Scientist: The target is cytochrome b5, a small heme-binding electron carrier, here from bdelloid rotifers. The binder is a nanobody, and both chains are numbered sequentially.

Target sequence, possibly a single domain: MFILEAAPNDIKLMTMAEVQQLAKQPDKCVIVINNRVYDVTKFTDEHPGGEEVLKEQNGRDASNTFEDVGHSSDAREQMKAYEIAQLRTYIY

Starting nanobody: QVQLQESGGGLVQPGGSLRLSCAASGSIFSIYTMGWYRQAPGKQRELVAAISSGGRTDYADSVKGRFTISRDNAKNTVYLQMNSLKPEDTAVYYCTADRPFLLPKYWGQGTQVTVSS

Backbone model:
Amino acid sequence: MFILEAAPNDIKLMTMAEVQQLAKQPDKCVIVINNRVYDVTKFTDEHPGGEEVLKEQNGRDASNTFEDVGHSSDAREQMKAYEIAQLRTYIY
Amino acid sequence: QVQLQESGGGLVQPGGSLRLSCAASGSIFSIYTMGWYRQAPGKQRELVAAISSGGRTDYADSVKGRFTISRDNAKNTVYLQMNSLKPEDTAVYYCTADRPFLLPKYWGQGTQVTVSS
Repeated sequence: MFILEAAPNDIKLMTMAEVQQLAKQPDKCVIVINNRVYDVTKFTDEHPGGEEVLKEQNGRDASNTFEDVGHSSDAREQMKAYEIAQLRTYIY
Repeated sequence: QVQLQESGGGLVQPGGSLRLSCAASGSIFSIYTMGWYRQAPGKQRELVAAISSGGRTDYADSVKGRFTISRDNAKNTVYLQMNSLKPEDTAVYYCTADRPFLLPKYWGQGTQVTVSS
């Protein structure tokens, strides 16, 4: 017997392995912050001067680095537009 | 990289007004969330006001109705109009420039505001 998530169809779940696989695609930059997965590929085009910092974290959990910056609540709100999934922890 | 220079601080009587300015250079100003923080002696630094790239504003409860943040993207400048000043507004005021994700947050050197009789 299997149990499927009954959450709304807009919620995607990814494991860290799936994040790492997506990050290997050409021209992709995908990072994890606080259990959320962000595709920041297009963001780097709009925000010159910062893309090296983001590319260093491609396919990785950058939560500690993110929290060390001390971002405003508005900066955190802007990130929602780039969220593609939430990080899944398997529990069998 | 962004450089931030505050001005407009000083000594003012209770009930008075001051206008702080923060000139930004070195990058595209219009994409940043600009903000003002303050730190009084012996206290933690606290958010006073913020203004998004799109013009949305946010204020600390202690300053609502008295302070107004604004920005002029053509001049790369953010302002804090401070009215009805109280002694508890005495602090060093810092300008900030912020962007989402892992991008660095920039701080100015600070400007002193002193509200005293």

Where is the site?

Colleague: It is formed mostly by short helices and the loops around target H47 and H71, with some strand residues. Every structure and binding outcome we discuss is a computed prediction, with nothing measured.

Scientist: The first round is T33S, in CDR1. Any binding penalty?

Colleague: None; it's a predicted bonus. Threonine hydrogen-bonds to target D74 and Q78. Serine gives up the bond to Q78 but still touches and bonds to D74, so a hydroxyl seems sufficient without the methyl group. This becomes the template, the best design so far, on which further edits are made.

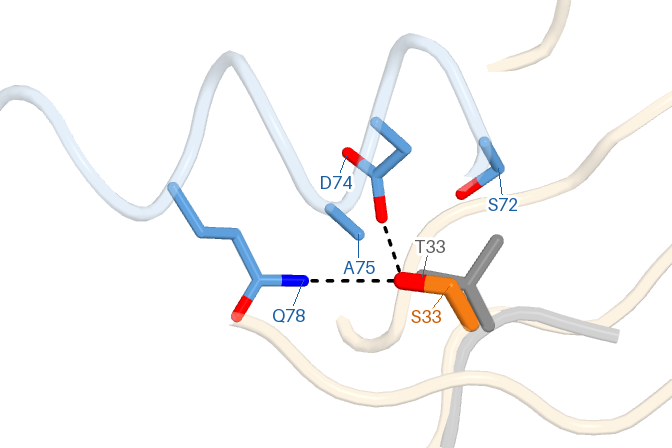
T33S near target D74 and Q78, with the old side chain gray, the new one orange and target residues blue. Dashes in these pictures mark polar contacts in a single prediction; some don't hold up in repeat predictions, and the text doesn't count them.

Scientist: Is the R99T variant, in CDR3, worse at binding than the template?

Colleague: Yes, it is predicted to be far worse, with no reliable placement on the target. Arginine lies against target H47 and hydrogen-bonds to the backbone of P48, while its own backbone bonds to target H71. Threonine probably lacks the reach to replace that side chain.

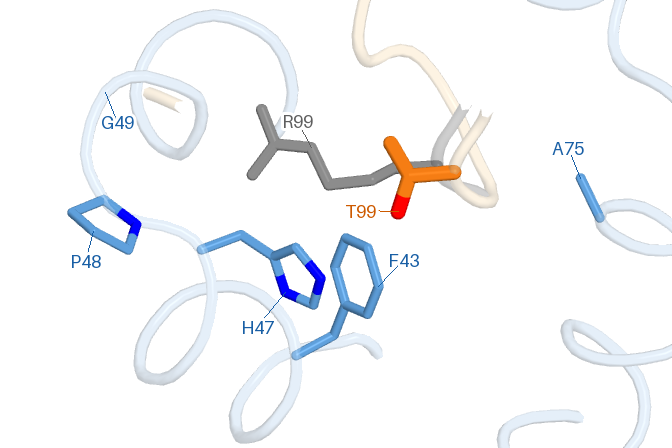
R99T with target F43, H47, P48 and G49.

Scientist: Is binding preserved with I28S/S52E/P104S, one edit in each CDR?

Colleague: Preserved and improved, the predictions say. I28 had no lasting contact, whereas S28 touches and hydrogen-bonds to target H47. E52 stays against target D74, though now with like charges close together, and S104 grazes target V69 where proline had no regular partner.

Binder S27 gains a bond to the backbone of target P48, and binder I31 adds contact with target F43 and a backbone bond to Q78. Binder S33 loses its bond to D74, and the R99 and F101 backbones lose theirs to target H71. Better CDR1 anchoring may explain the gain, but no single edit can take credit. All three enter the template.

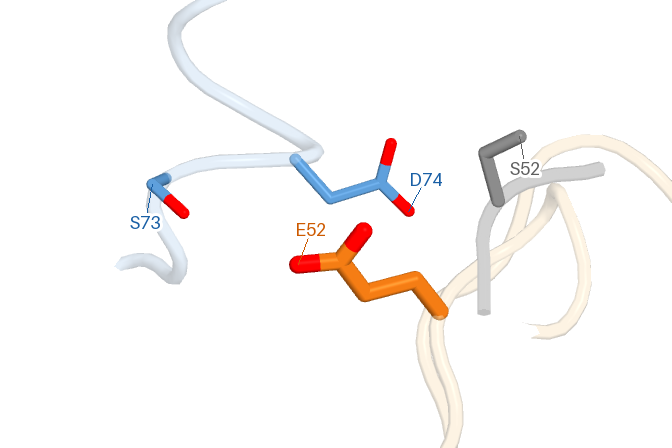
S52E beside target S73 and D74.

Scientist: How would I31T, in CDR1, change the interaction?

Colleague: It would weaken it greatly, by prediction. Isoleucine rests against the rings of target F43 and H47; threonine keeps only the backbone bond to Q78. Binder S33 regains its bond to target D74, but S27 and P100 lose contacts. Those rings appear to need a larger nonpolar partner.

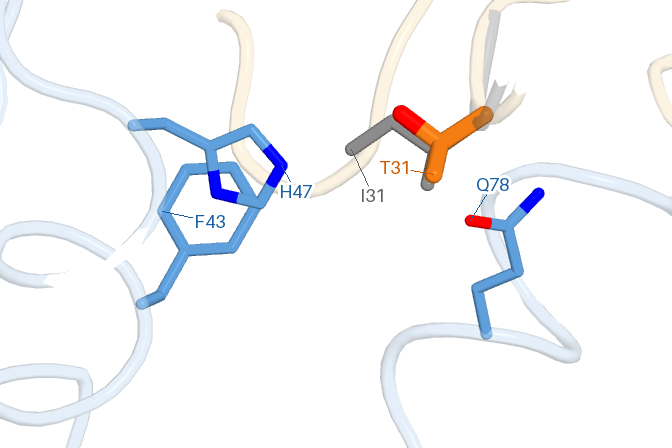
I31T with target F43, H47 and Q78.

Scientist: Any penalty from P100N, in CDR3?

Colleague: Yes, a large predicted penalty, and the complex becomes uncertain. Proline nestles against target F43, A75 and Q78. Asparagine is more polar and frees the backbone, so it may sacrifice both that fit and the loop's shape.

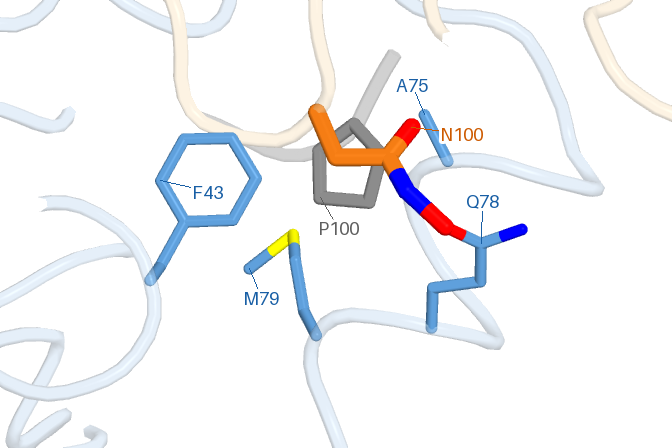
P100N among target F43, A75, Q78 and M79.

Scientist: Is E52S/D98E/F101I, spanning CDR2 and CDR3, worse than the template?

Colleague: Yes, far worse in the predictions, with no dependable binding mode. In the template, E52 touches target D74, D98 hydrogen-bonds to target H71 and S72, and F101 fills a hydrophobic pocket lined by target I33, Y38, V40, F43, L54, M79 and Y82. Removing the like charge doesn't rescue the combination, and this round can't apportion blame.

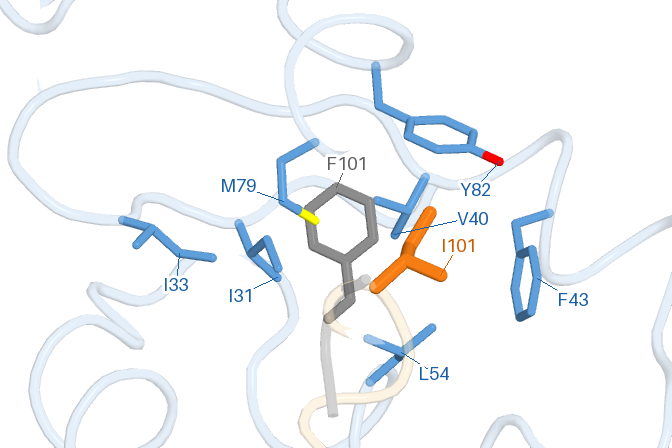
F101I among target I33, V40, F43, L54, M79 and Y82.

Scientist: Is binding preserved with D98E alone?

Colleague: No, predicted binding is sharply reduced. Glutamate keeps the bonds to target H71 and S72, so its own contacts don't explain the drop. However, binder L102 loses a backbone bond to H71, and S33 slips off target D74. The extra methylene may push the neighboring loops out of position.

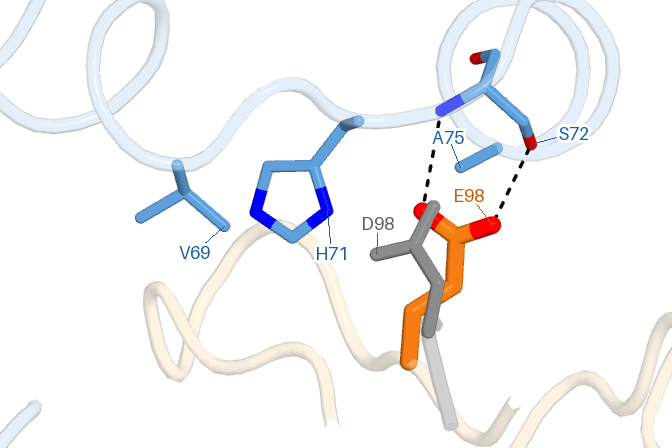
D98E beside target H71 and S72.

Scientist: How would Y106L, at the end of CDR3, change the interaction?

Colleague: It is predicted to strengthen it greatly. Neither residue makes lasting contact with the target, and binder S33 merely trades close packing against target D74 for a hydrogen bond. That doesn't account for so large a gain, though an effect on how CDR3 sits is possible. L106 joins the template.

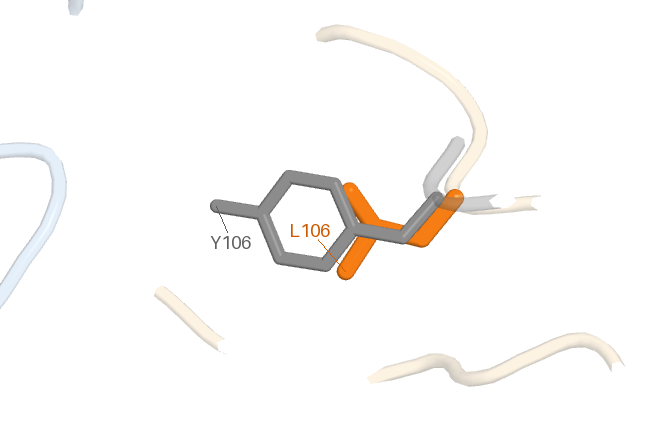
Y106L, with no target residue close enough to be drawn.

Scientist: Any penalty from L103Y, also in CDR3?

Colleague: Yes, a heavy one is predicted. In this template, leucine fits against target V53, L54, T65 and F66. Tyrosine keeps V53 and T65 but loses L54 and F66, suggesting that its long, polar-tipped ring can't settle into this mostly nonpolar patch.

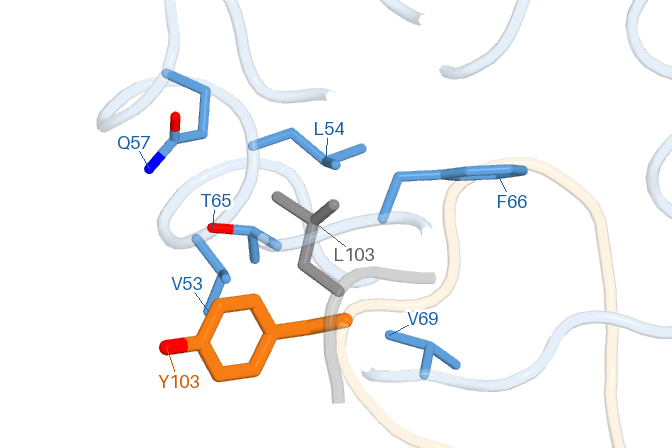
L103Y with target V53, L54, T65 and F66.

Scientist: Is E52R/S53Y/L103Y, which adds two CDR2 edits to that one, worse than the template?

Colleague: Yes, it is expected to be far worse, and no trustworthy pose emerges. Arginine could in principle pair with target D74, but S53Y replaces a small residue that hydrogen-bonds to target D74 and Q78. Since L103Y already does badly alone, neither CDR2 edit can be judged separately.

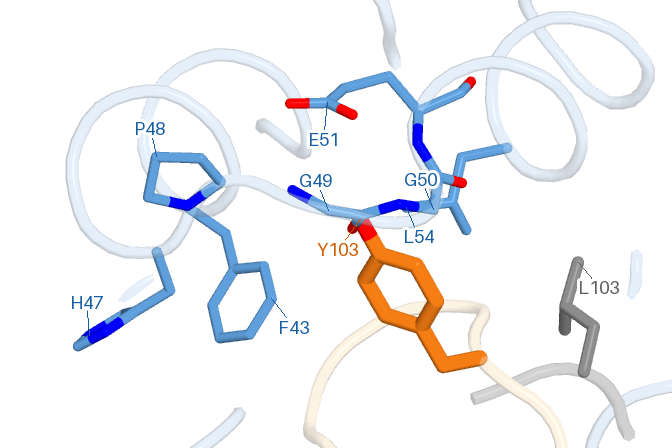
L103Y, with the variant laid onto the earlier design's pose, near target F43, H47, G50 and L54.

Scientist: Is binding preserved with R99Y?

Colleague: No, modelled binding falls steeply. Arginine now lies against target F43 and bonds to the backbone of G49. Tyrosine only brushes these and target H71 and A75. Binder L102 picks up target V69, but S27 and P100 lose contacts. Together with R99T, this suggests a need for a long, flexible hydrogen-bond donor.

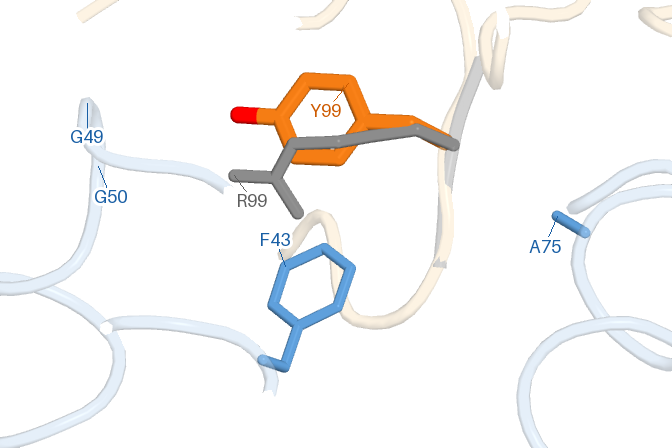
R99Y with target F43, G49, G50 and A75.

Scientist: How would F101M, in CDR3, change the interaction?

Colleague: It would weaken predicted binding substantially. Methionine still occupies the pocket but no longer reaches target I33 or Y38, and binder S27 loses its bond to target P48. A flexible nonpolar chain seems a poor substitute for a broad, rigid ring.

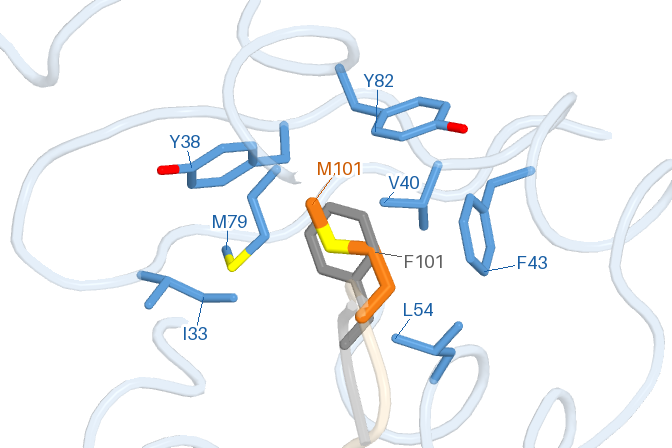
F101M among target I33, Y38, V40, F43, L54, M79 and Y82.

Scientist: Any penalty from L102N, next along the loop?

Colleague: Yes, a large one in the predictions. Both residues bond to target H71 through their backbone, so the direct contacts offer little explanation. Binder R99 gains a bond to the backbone of target H47, while P100 loses target M79. Leucine may help hold the loop's shape.

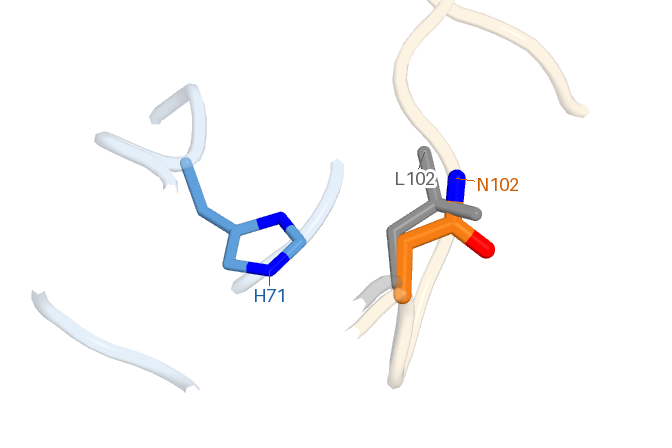
L102N beside target H71.

Scientist: Is D98G worse than the template?

Colleague: Yes, it is computed to be far worse. Glycine loses the hold on target H71 and S72, and binder P100 comes away from target A75 and M79. Since glutamate also did badly, the position seems to need a hydrogen-bond acceptor at just aspartate's length.

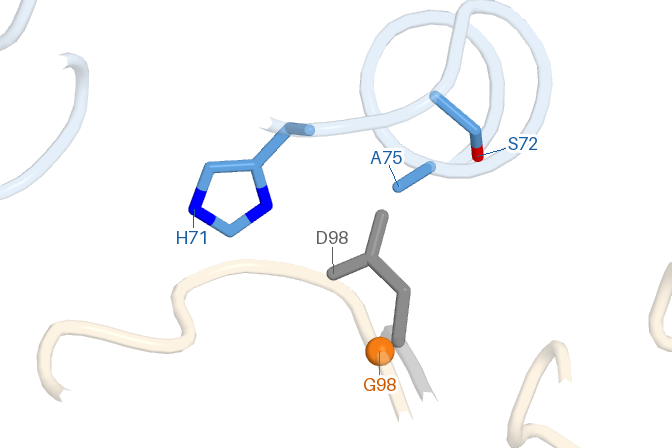
D98G with target H71, S72 and A75.

Scientist: Is binding preserved with F101L?

Colleague: No, it's predicted to drop severely, leaving the nanobody's position uncertain. Leucine is hydrophobic but shorter and not flat, so it probably can't span the pocket from target I33 and Y38 to M79 and Y82 as phenylalanine does.

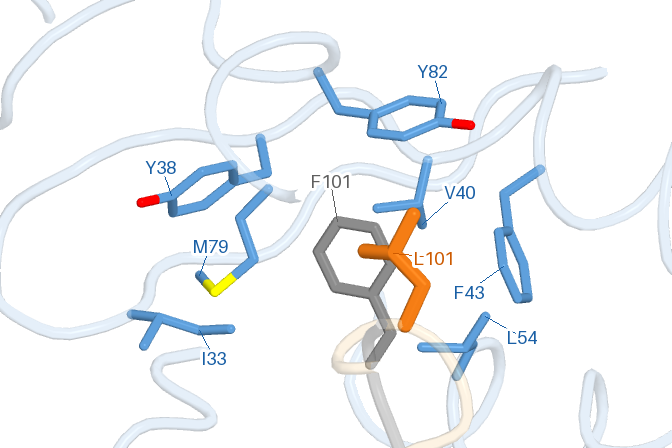
F101L in the pocket of target I33, Y38, F43, M79 and Y82.

Scientist: How would E52N/L102Q/L103Y, across CDR2 and CDR3, change the interaction?

Colleague: It would weaken it considerably, according to the predictions. N52 touches target D74 without the like charge, and Q102 keeps the backbone bond to target H71 while also leaning on it. But Y103 retains only target V53 from leucine's patch, and binder P100 loses target M79. L103Y could explain the drop, leaving the other edits unresolved.

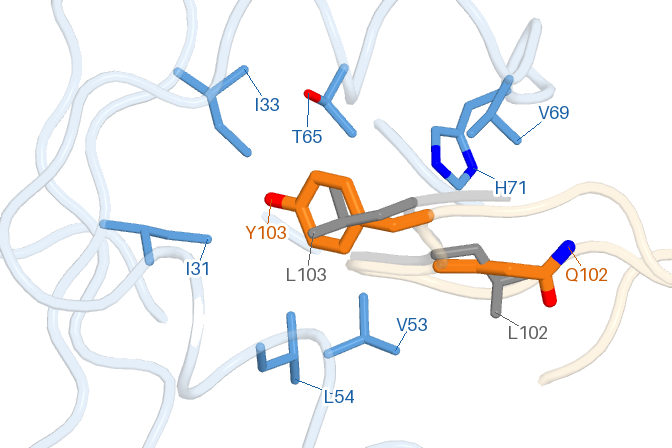
L103Y and L102Q with target V53, L54, T65, V69 and H71.

Scientist: Any penalty from F101K?

Colleague: Yes, a severe predicted penalty, with no convincing docked arrangement. Lysine removes the ring, as methionine and leucine did, and would also bring a charge into the target's hydrophobic pocket, which is usually costly.

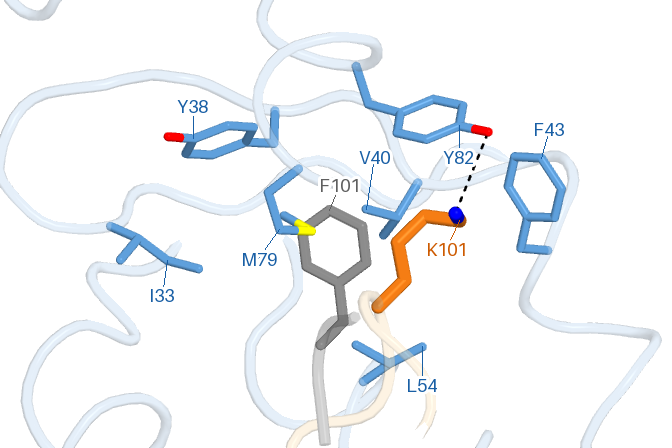
F101K among target Y38, V40, F43, L54 and Y82.

Scientist: Is S28M, in CDR1, worse than the template?

Colleague: Yes, far worse by prediction. Methionine still touches target H47 but lacks serine's hydrogen bond to it. Binder S27 also loses target P48, and P100 loses target M79. The small hydroxyl probably helps pin CDR1 against this target loop.

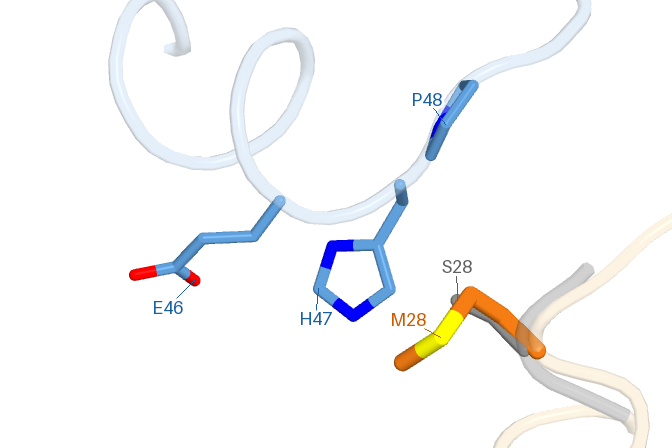
S28M beside target E46, H47 and P48.

Scientist: Which design is best overall?

Colleague: The template carrying I28S/T33S/S52E/P104S/Y106L. It is predicted to bind far better than the starting nanobody, with a confidently modelled interface.

Its sequence: QVQLQESGGGLVQPGGSLRLSCAASGSSFSIYSMGWYRQAPGKQRELVAAIESGGRTDYADSVKGRFTISRDNAKNTVYLQMNSLKPEDTAVYYCTADRPFLLSKLWGQGTQVTVSS

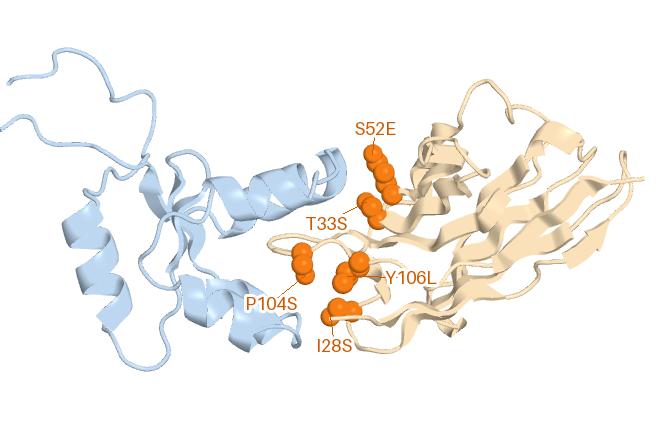
The whole final complex, with the target pale blue, the binder pale orange and side chains that differ from the start as orange spheres.

Scientist: So what does this target want from a binder?

Colleague: The predictions favor a closely fitted hydrophobic core from CDR3: an aromatic F101 in the pocket around target Y38, F43 and Y82, a compact L103 against target V53, L54 and F66, and a rigid P100 beside target A75 and M79. From CDR1, nonpolar I31 covers target F43 and H47.

Around that core, they favor precisely sized polar groups: D98 for target H71 and S72, a long R99 for the backbone of target G49, and serines at binder positions 28 and 33 for target H47 and D74. Binder S53 also bonds to D74 and Q78, though it is never varied alone. Leucine is preferred at binder 102 and 106 for reasons the contacts don't reveal, and E52 is tolerated near D74 without being shown to help.

They argue against losing the ring or adding charge at binder 101, tyrosine at 99 or 103, smaller or more polar replacements at 31, 100 and 102, greasy bulk at 28, and any change in length at 98.